The target is a VapC family toxin of a type II toxin-antitoxin system from Kocuria.

Target sequence: MTSDNKRAPRFVIDTCVIVSALMGDTENDPHPKADASVFELTQGEEGKSRLVLPAIVIAELNGTGILGGTNKPQAERQKMHSAITGYLDGLHFIPAEVDWFTAQTAAALAYDHMLKPMDALIAATALTVQADALLTWDDHLLRLDGKPDFTVPVRKPVDGGGQGAFDLAGPGFDPLQN

Starting binder, a minibinder: MIAVFDAIEAFVRRMERETGLNLTPNERQAAESFLFVMFAQRGFGKKGEDPQAELEYYARKYYPDALAFAAR

Predicted structure:
Amino acid sequence: MTSDNKRAPRFVIDTCVIVSALMGDTENDPHPKADASVFELTQGEEGKSRLVLPAIVIAELNGTGILGGTNKPQAERQKMHSAITGYLDGLHFIPAEVDWFTAQTAAALAYDHMLKPMDALIAATALTVQADALLTWDDHLLRLDGKPDFTVPVRKPVDGGGQGAFDLAGPGFDPLQN
Amino acid sequence: MIAVFDAIEAFVRRMERETGLNLTPNERQAAESFLFVMFAQRGFGKKGEDPQAELEYYARKYYPDALAFAAR
């Protein structure tokens, strides 16, 4: 029987974690992100953590920057949009809405820490749901870690190569299809 | 925050008894986490409201969704 001290941790997931897991690393990336992102998402699928997805992440994942900019052919944009939609449908997560209080919290964070609106909303969500951590690759969000006005730990995804993680079989690190 | 999480745990145990639908330990923890996120978003303790009645109302409202999450 799980006590509060033994419960699976709640992690709020930033957009870039999903992007790195879905897109994989490019051949020349100096800092591989995909393995760690995939591991963290797999932990949620296996119930070893409870992933919390801020509602704003859905919109950000389909934003023009993620889809390759305004000059990409519509066919490429459609293909990526479909891939993102299918990937999200396969994730095991708890949706977190943005209410008025969360938006006001985000406004203060954006001003105080010079965060883009989407980043501020993600950070505010982590506070609102009292996450055990906010997982992100974004340095602007990582700098919140340890700040007096931000009580949620902020850290990078960590790959599980020594923790007995389930097999992340298959090229491209796409284990969420089990 | 301990009091809210304990109340959710007690609520889920009560629902198991009332419905006869028992959850595994993992499913129970998942349902509890789902309910906690829903309650945290709602901002318990609205001015002039009974916190216990509010928790009971929304826990019952979201319990089917919490079960669906736990079953995945």
């Amino acid at each position: 029987m799980t006590s509060d001290n033994k419960r699976a941790p709640r992690f709020v997931i930033d957009t870039c974690v999903i992007v790195s897991a879905l897109m994989g690393d490019t051949e020349n990336d100096p800092h591989p992100k995909a393995d760690a992102s995939v591991f963290e998402l797999t932990q949620g699928e296996e119930g070893k953590s409870r992933l919390v997805l801020p509602a704003i992440v859905i919109a950000e994942l389909n934003g023009t920057g993620i889809l390759g900019g305004t000059n990409k052919p519509q066919a490429e944009r459609q293909k990526m949009h479909s891939a993102i939609t299918g990937y999200l449908d396969g994730l095991h997560f708890i949706p977190a809405e943005v209410d008025w209080f969360t938006a006001q919290t985000a406004a203060a964070l954006a001003y105080d820490h010079m965060l883009k609106p989407m980043d501020a909303l993600i950070a505010a969500t982590a506070l609102t749901v009292q996450a055990d951590a906010l997982l992100t690759w974004d340095d602007h969000l990582l700098r919140l870690d340890g700040k007096p006005d931000f009580t949620v730990p902020v850290r990078k995804p960590v790959d599980g190569g020594g923790q007995g993680a389930f097999d992340l079989a298959g090229p491209g690190f796409d284990p969420l299809q089990n | 925050m301990i009091a809210v999480f304990d109340a959710i745990e007690a609520f889920v145990r009560r629902m198991e008894r009332e419905t006869g639908l028992n959850l595994t330990p993992n499913e129970r923890q998942a349902a509890e986490s789902f309910l906690f996120v829903m309650f945290a978003q709602r901002g318990f303790g609205k001015k002039g409201e009974d916190p216990q009645a509010e928790l009971e109302y929304y826990a019952r409202k979201y319990y089917p969704d919490a079960l669906a999450f736990a079953a995945r």

All structures and effects described here are computational predictions, and none has been measured by experiment.

## Variant 1: F34->M

Were the binder to take on F34->M, the predicted result would be a large loss of binding. In the starting design, the first reference, F34 lies on helix 2 against I94 of a target strand. With methionine, the complex cannot be modelled reliably. A flexible chain may be a poor substitute for a broad, rigid ring on this hydrophobic surface.

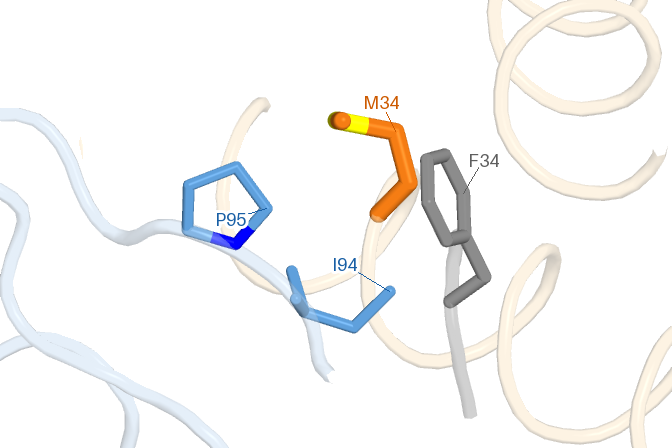
F34->M beside target I94 and P95, with the old side chain gray, the new one orange and target residues blue. Dashes in these pictures mark polar contacts in a single prediction; the text counts only contacts that most of the models share.

## Variant 2: F69->K

Compared with the reference, F69->K produces much looser predicted binding. F69, on binder helix 3, rests against target H92, F93 and I94, and its backbone hydrogen-bonds to H92. The lysine variant has no dependable placement, plausibly because it brings a charge to a largely nonpolar patch and takes away the ring that covered it.

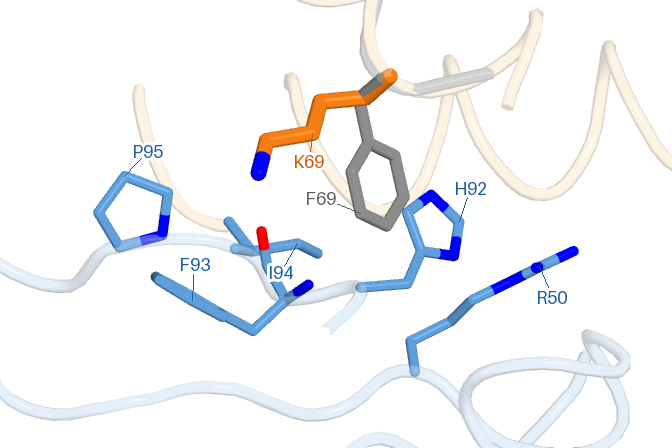
F69->K, laid onto the earlier design's pose, with target R50, H92, F93, I94 and P95.

## Variant 3: P25->R

Consider P25->R, which is predicted to hurt binding severely. P25, on binder helix 2, has no lasting contact with the target, yet the arginine variant settles into no clear binding mode. No lost contact explains this. Proline may help shape the helix, or the added positive charge may be unwelcome.

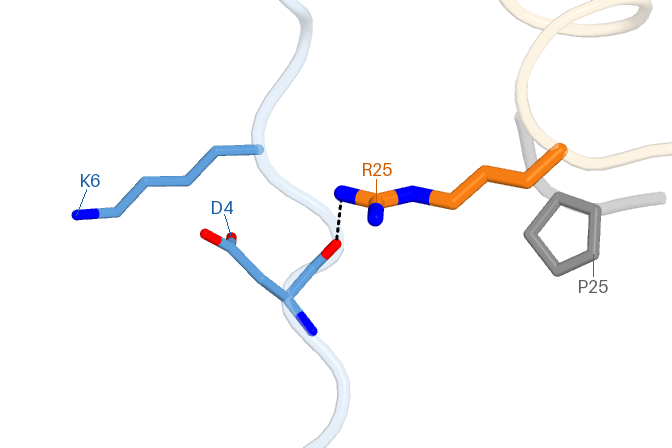
P25->R with target D4 and K6.

## Variant 4: N26->R

N26->R appears detrimental to predicted binding. N26, on binder helix 2, hydrogen-bonds to target R50 through both its backbone and its side chain. With arginine, the position of the binder becomes uncertain. Replacing a hydrogen-bond acceptor with a cation next to another arginine probably introduces repulsion, and the starting design remains the reference.

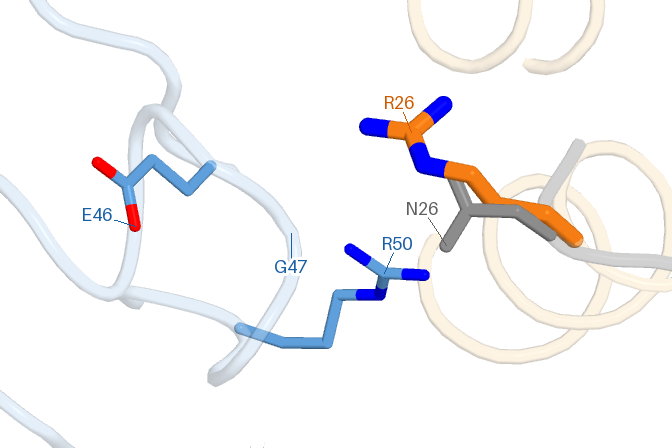
N26->R with target E46, G47 and R50.

## Variant 5: F69->Y

Were the binder to adopt F69->Y, predicted binding would improve. Tyrosine preserves the packing against target H92, F93 and I94 and the backbone hydrogen bond to H92, while binder N26 loses its backbone bond to target R50. No new contact accounts for the gain, though the hydroxyl may suit the polar rim of the patch. This variant becomes the reference.

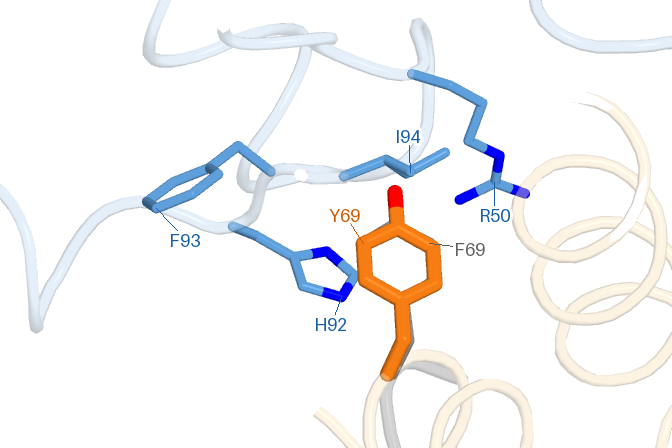
F69->Y with target R50, H92, F93 and I94.

## Variant 6: Y69->W

Relative to the new reference, Y69->W gives looser modelled binding. Tryptophan touches the same three target residues and keeps the backbone hydrogen bond, but binder F34 loses contact with target P95. The larger double ring may push neighbouring parts of the interface out of place, so aromatic character alone seems insufficient. Y69 stays.

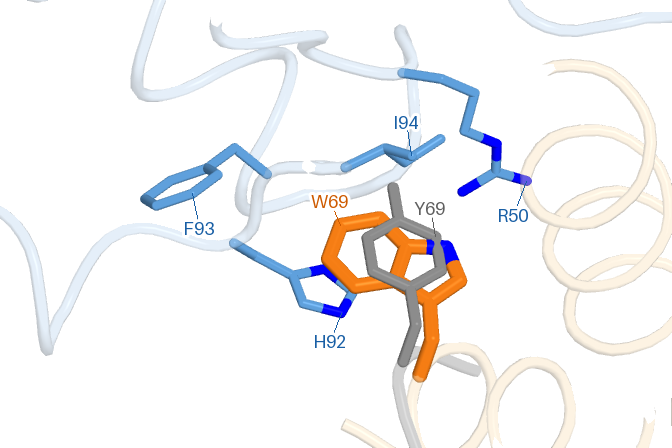
Y69->W with target R50, H92, F93 and I94.

## Variant 7: F5->W

Take F5->W, which is predicted to help binding. On binder helix 1, F5 leans on target R7, whereas tryptophan reaches both R7 and R10. Its broad, electron-rich face is well suited to arginine side chains, which probably outweighs the loss of contact between binder M1 and target Q130. W5 joins Y69 in the reference.

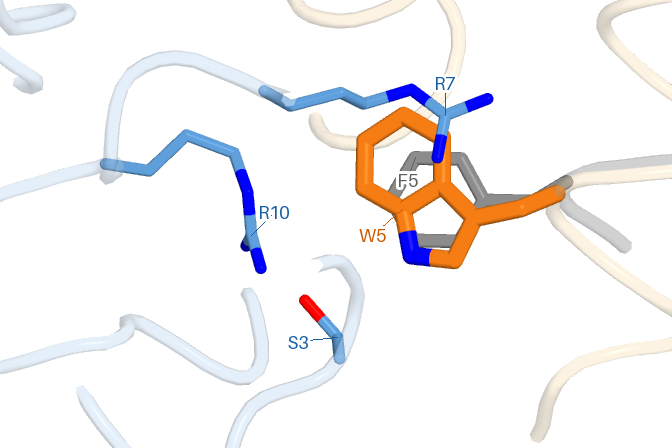
F5->W with target S3, R7 and R10.

## Variant 8: E9->D

E9->D appears inconsequential for predicted binding. E9, on binder helix 1, forms a salt bridge with target R7, while the shorter aspartate holds no persistent contact. Elsewhere, binder R72 gains a hydrogen bond to the backbone of target G90. Either this compensates or the bridge itself contributes little. The reference keeps E9.

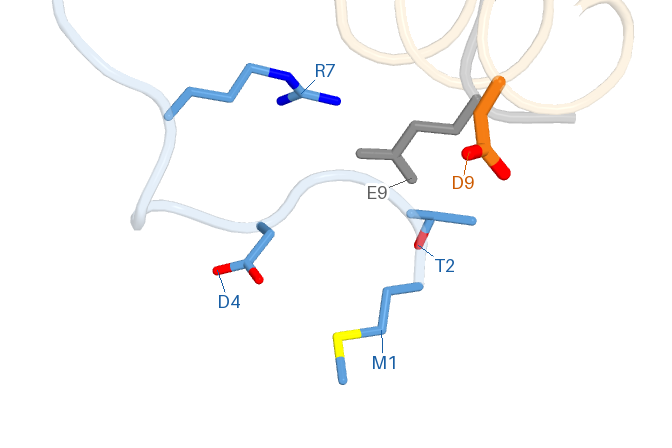
E9->D with target M1, T2, D4 and R7.

## Variant 9: W5->Y

If the binder took on W5->Y, the expected result would be a loss of binding. Tyrosine still lies against target R7 but exchanges packing on R10 for a hydrogen bond. The salt bridge from binder E9 to target R7 also disappears, as does the contact of binder R72 with target H92. Since tryptophan outperforms both single rings, surface area seems to matter more here than an extra polar bond.

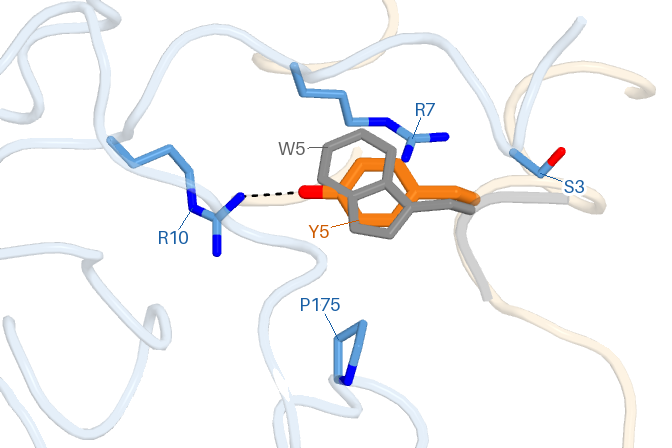
W5->Y with target S3, R7, R10 and P175.

## Variant 10: Y69->G

Set against the reference, Y69->G yields far looser predicted binding. Glycine only grazes target H92, giving up the packing across H92, F93 and I94 and the backbone hydrogen bond. Binder N26 gains hydrogen bonds to target R50, but they do not make up the difference. Removing the ring probably uncovers the patch, and glycine may also destabilize helix 3.

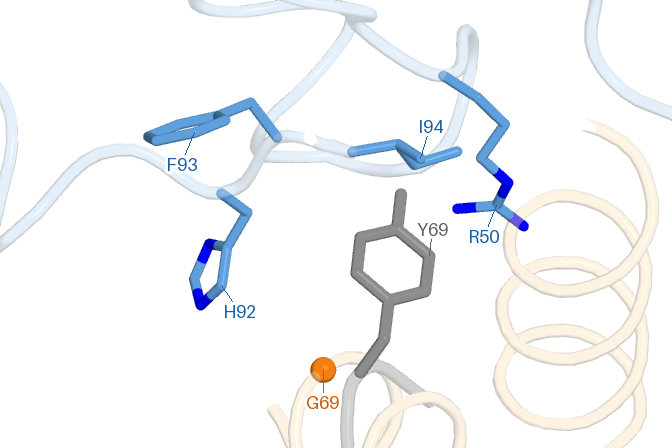
Y69->G with target R50, H92, F93 and I94.

## Variant 11: Q29->Y

Now consider Q29->Y, which hurts binding in the model. Q29, on binder helix 2, lies against R7 in the target's N-terminal loop. Tyrosine contacts K6 instead, and binder M38 gains packing against target P95. The ring may be too bulky for the place glutamine occupies beside R7, and Q29 is retained.

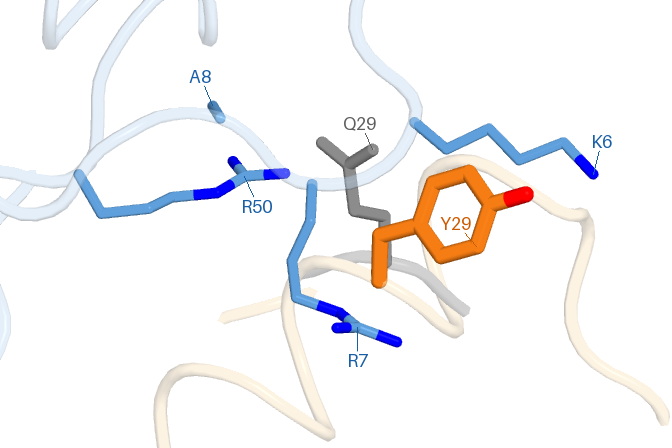
Q29->Y with target K6, R7, A8 and R50.

## Variant 12: S33->D

S33->D appears beneficial to predicted binding. Serine, on binder helix 2, simply rests against target R50. Aspartate keeps that contact and forms salt bridges with both R7 and R50, although binder A40 loses its packing against target V129. A short acidic side chain between two arginines is a good electrostatic match and the likely source of the gain. D33 is carried forward in the reference with W5 and Y69.

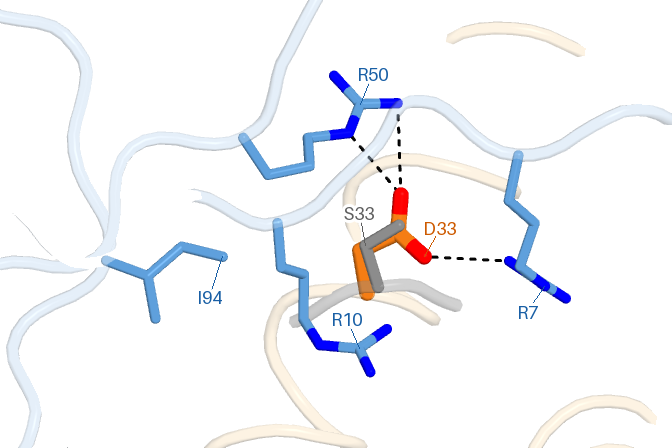
S33->D with target R7, R10, R50 and I94.

## Variant 13: Q29->E

Were the binder to acquire Q29->E, predicted binding would be essentially unchanged. In the current reference, Q29 only brushes target N5, K6, R7 and R50. Glutamate packs against R7 and hydrogen-bonds to the backbone of A8, and binder Y62 gains a hydrogen bond to target E97. No salt bridge forms at position 29, which may be why the added charge brings no clear benefit. Q29 stays.

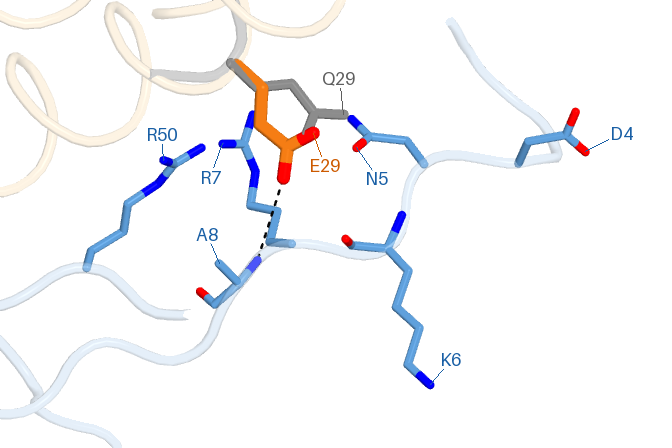
Q29->E with target D4, N5, K6, R7, A8 and R50.

## Variant 14: M38->R

In comparison with the reference, M38->R produces looser computed binding. M38, on binder helix 2, makes only glancing contact with target I94 and P95. Arginine hydrogen-bonds to the P95 backbone and forms a salt bridge with E97, and binder Q41 gains contact with target V129. However, binder F34 leaves target P95 and binder F44 leaves target Q130. The new polar bonds apparently do not repay the lost aromatic packing.

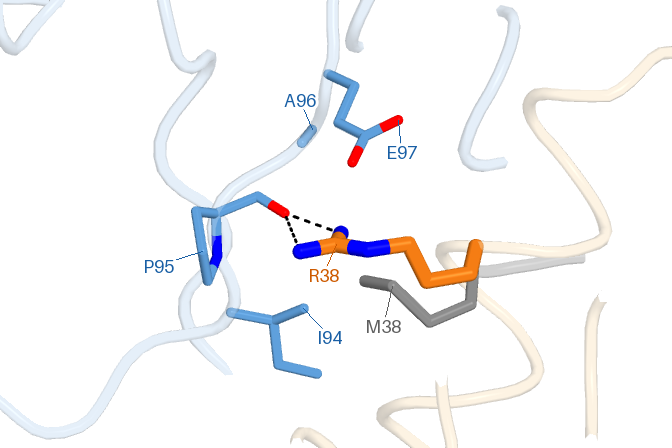
M38->R with target I94, P95, A96 and E97.

## Variant 15: E9->T

Turning to E9->T, the prediction is that it hurts binding. Threonine loses the salt bridge and scarcely reaches target R7, although binder Q29 gains a hydrogen bond to the backbone of target D4 and binder F36 gains contact with target Q130. Aspartate lost the same bridge without penalty in an earlier reference, so the cause may instead be the missing negative charge or the poor fit of a beta-branched residue in a helix.

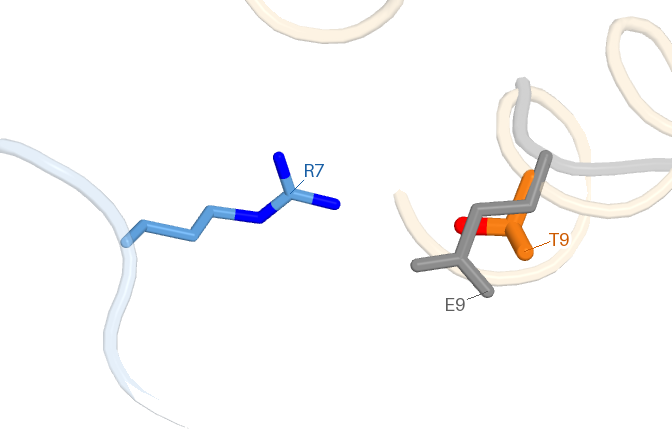
E9->T with target R7.

## Variant 16: A40->L

A40->L appears unfavorable for predicted binding. Alanine, on binder helix 2, lies just within reach of target T128 and V129. Leucine packs against V129 and Q130, but binder Q41 loses its packing with target E97, and binder F44 with target Q130. The larger side chain seems to displace its neighbours rather than fill an empty space, so A40 remains.

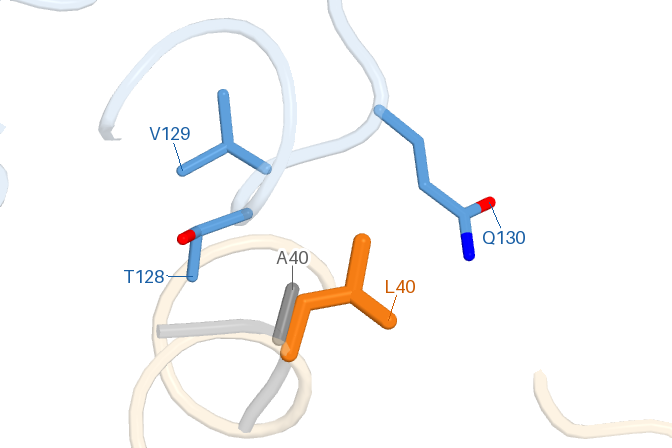
A40->L with target T128, V129 and Q130.

## Variant 17: A30->F

Were the binder to take on A30->F, the model predicts a loss of binding. A30, on helix 2, hardly meets target R50, while phenylalanine spreads across R50, H92, F93 and I94. Binder Y69 loses its packing with H92 and I94 and moves toward target P95, and binder V37 leaves target V52. Binder R72 gains contacts with target L88 and D89. The added ring probably competes for a patch that Y69 already covers well.

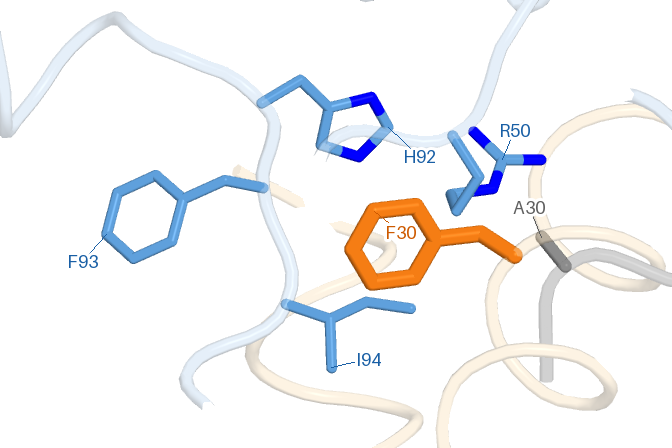
A30->F with target R50, H92, F93 and I94.

## What the target asks of a binder

The best design is variant 12, which combines F5->W, S33->D and F69->Y. Its interface is modelled with confidence, and its predicted binding is far better than that of the starting design.

Final binder: MIAVWDAIEAFVRRMERETGLNLTPNERQAAEDFLFVMFAQRGFGKKGEDPQAELEYYARKYYPDALAYAAR

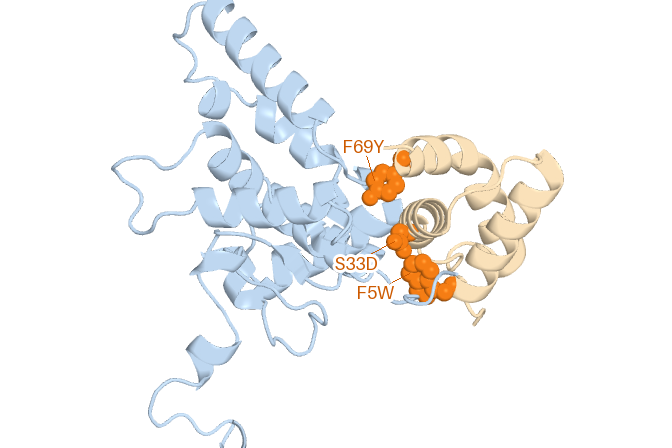
The whole final complex, with the target pale blue, the binder pale orange and side chains that differ from the start as orange spheres.

The predictions favor close packing over the target's stretch from H92 to P95. Binder position 69 needs a single aromatic ring, with tyrosine the best of those tried. Binder F34 covers target I94 and P95, and binder V37 lies against target V52 and I94. Taking the ring from position 34 or 69 brings some of the largest predicted losses.

At the target's arginines, R7, R10 and R50, the predictions favor acids and broad aromatic faces. The binder does best with tryptophan at position 5 and aspartate at 33, supported by E9 and E32, which form salt bridges with target R7, and by F36 against target R10. Toward the other end of the interface, binder Q41, R42, F44 and K47 meet target E97, D99, Q130 and F101, respectively, though these binder positions are untested.

The predictions argue against arginine at binder positions 25, 26 and 38, threonine at 9, and added bulk at 29, 30 and 40. On this target, a new contact is expected to help mainly when it leaves the core aromatic packing in place.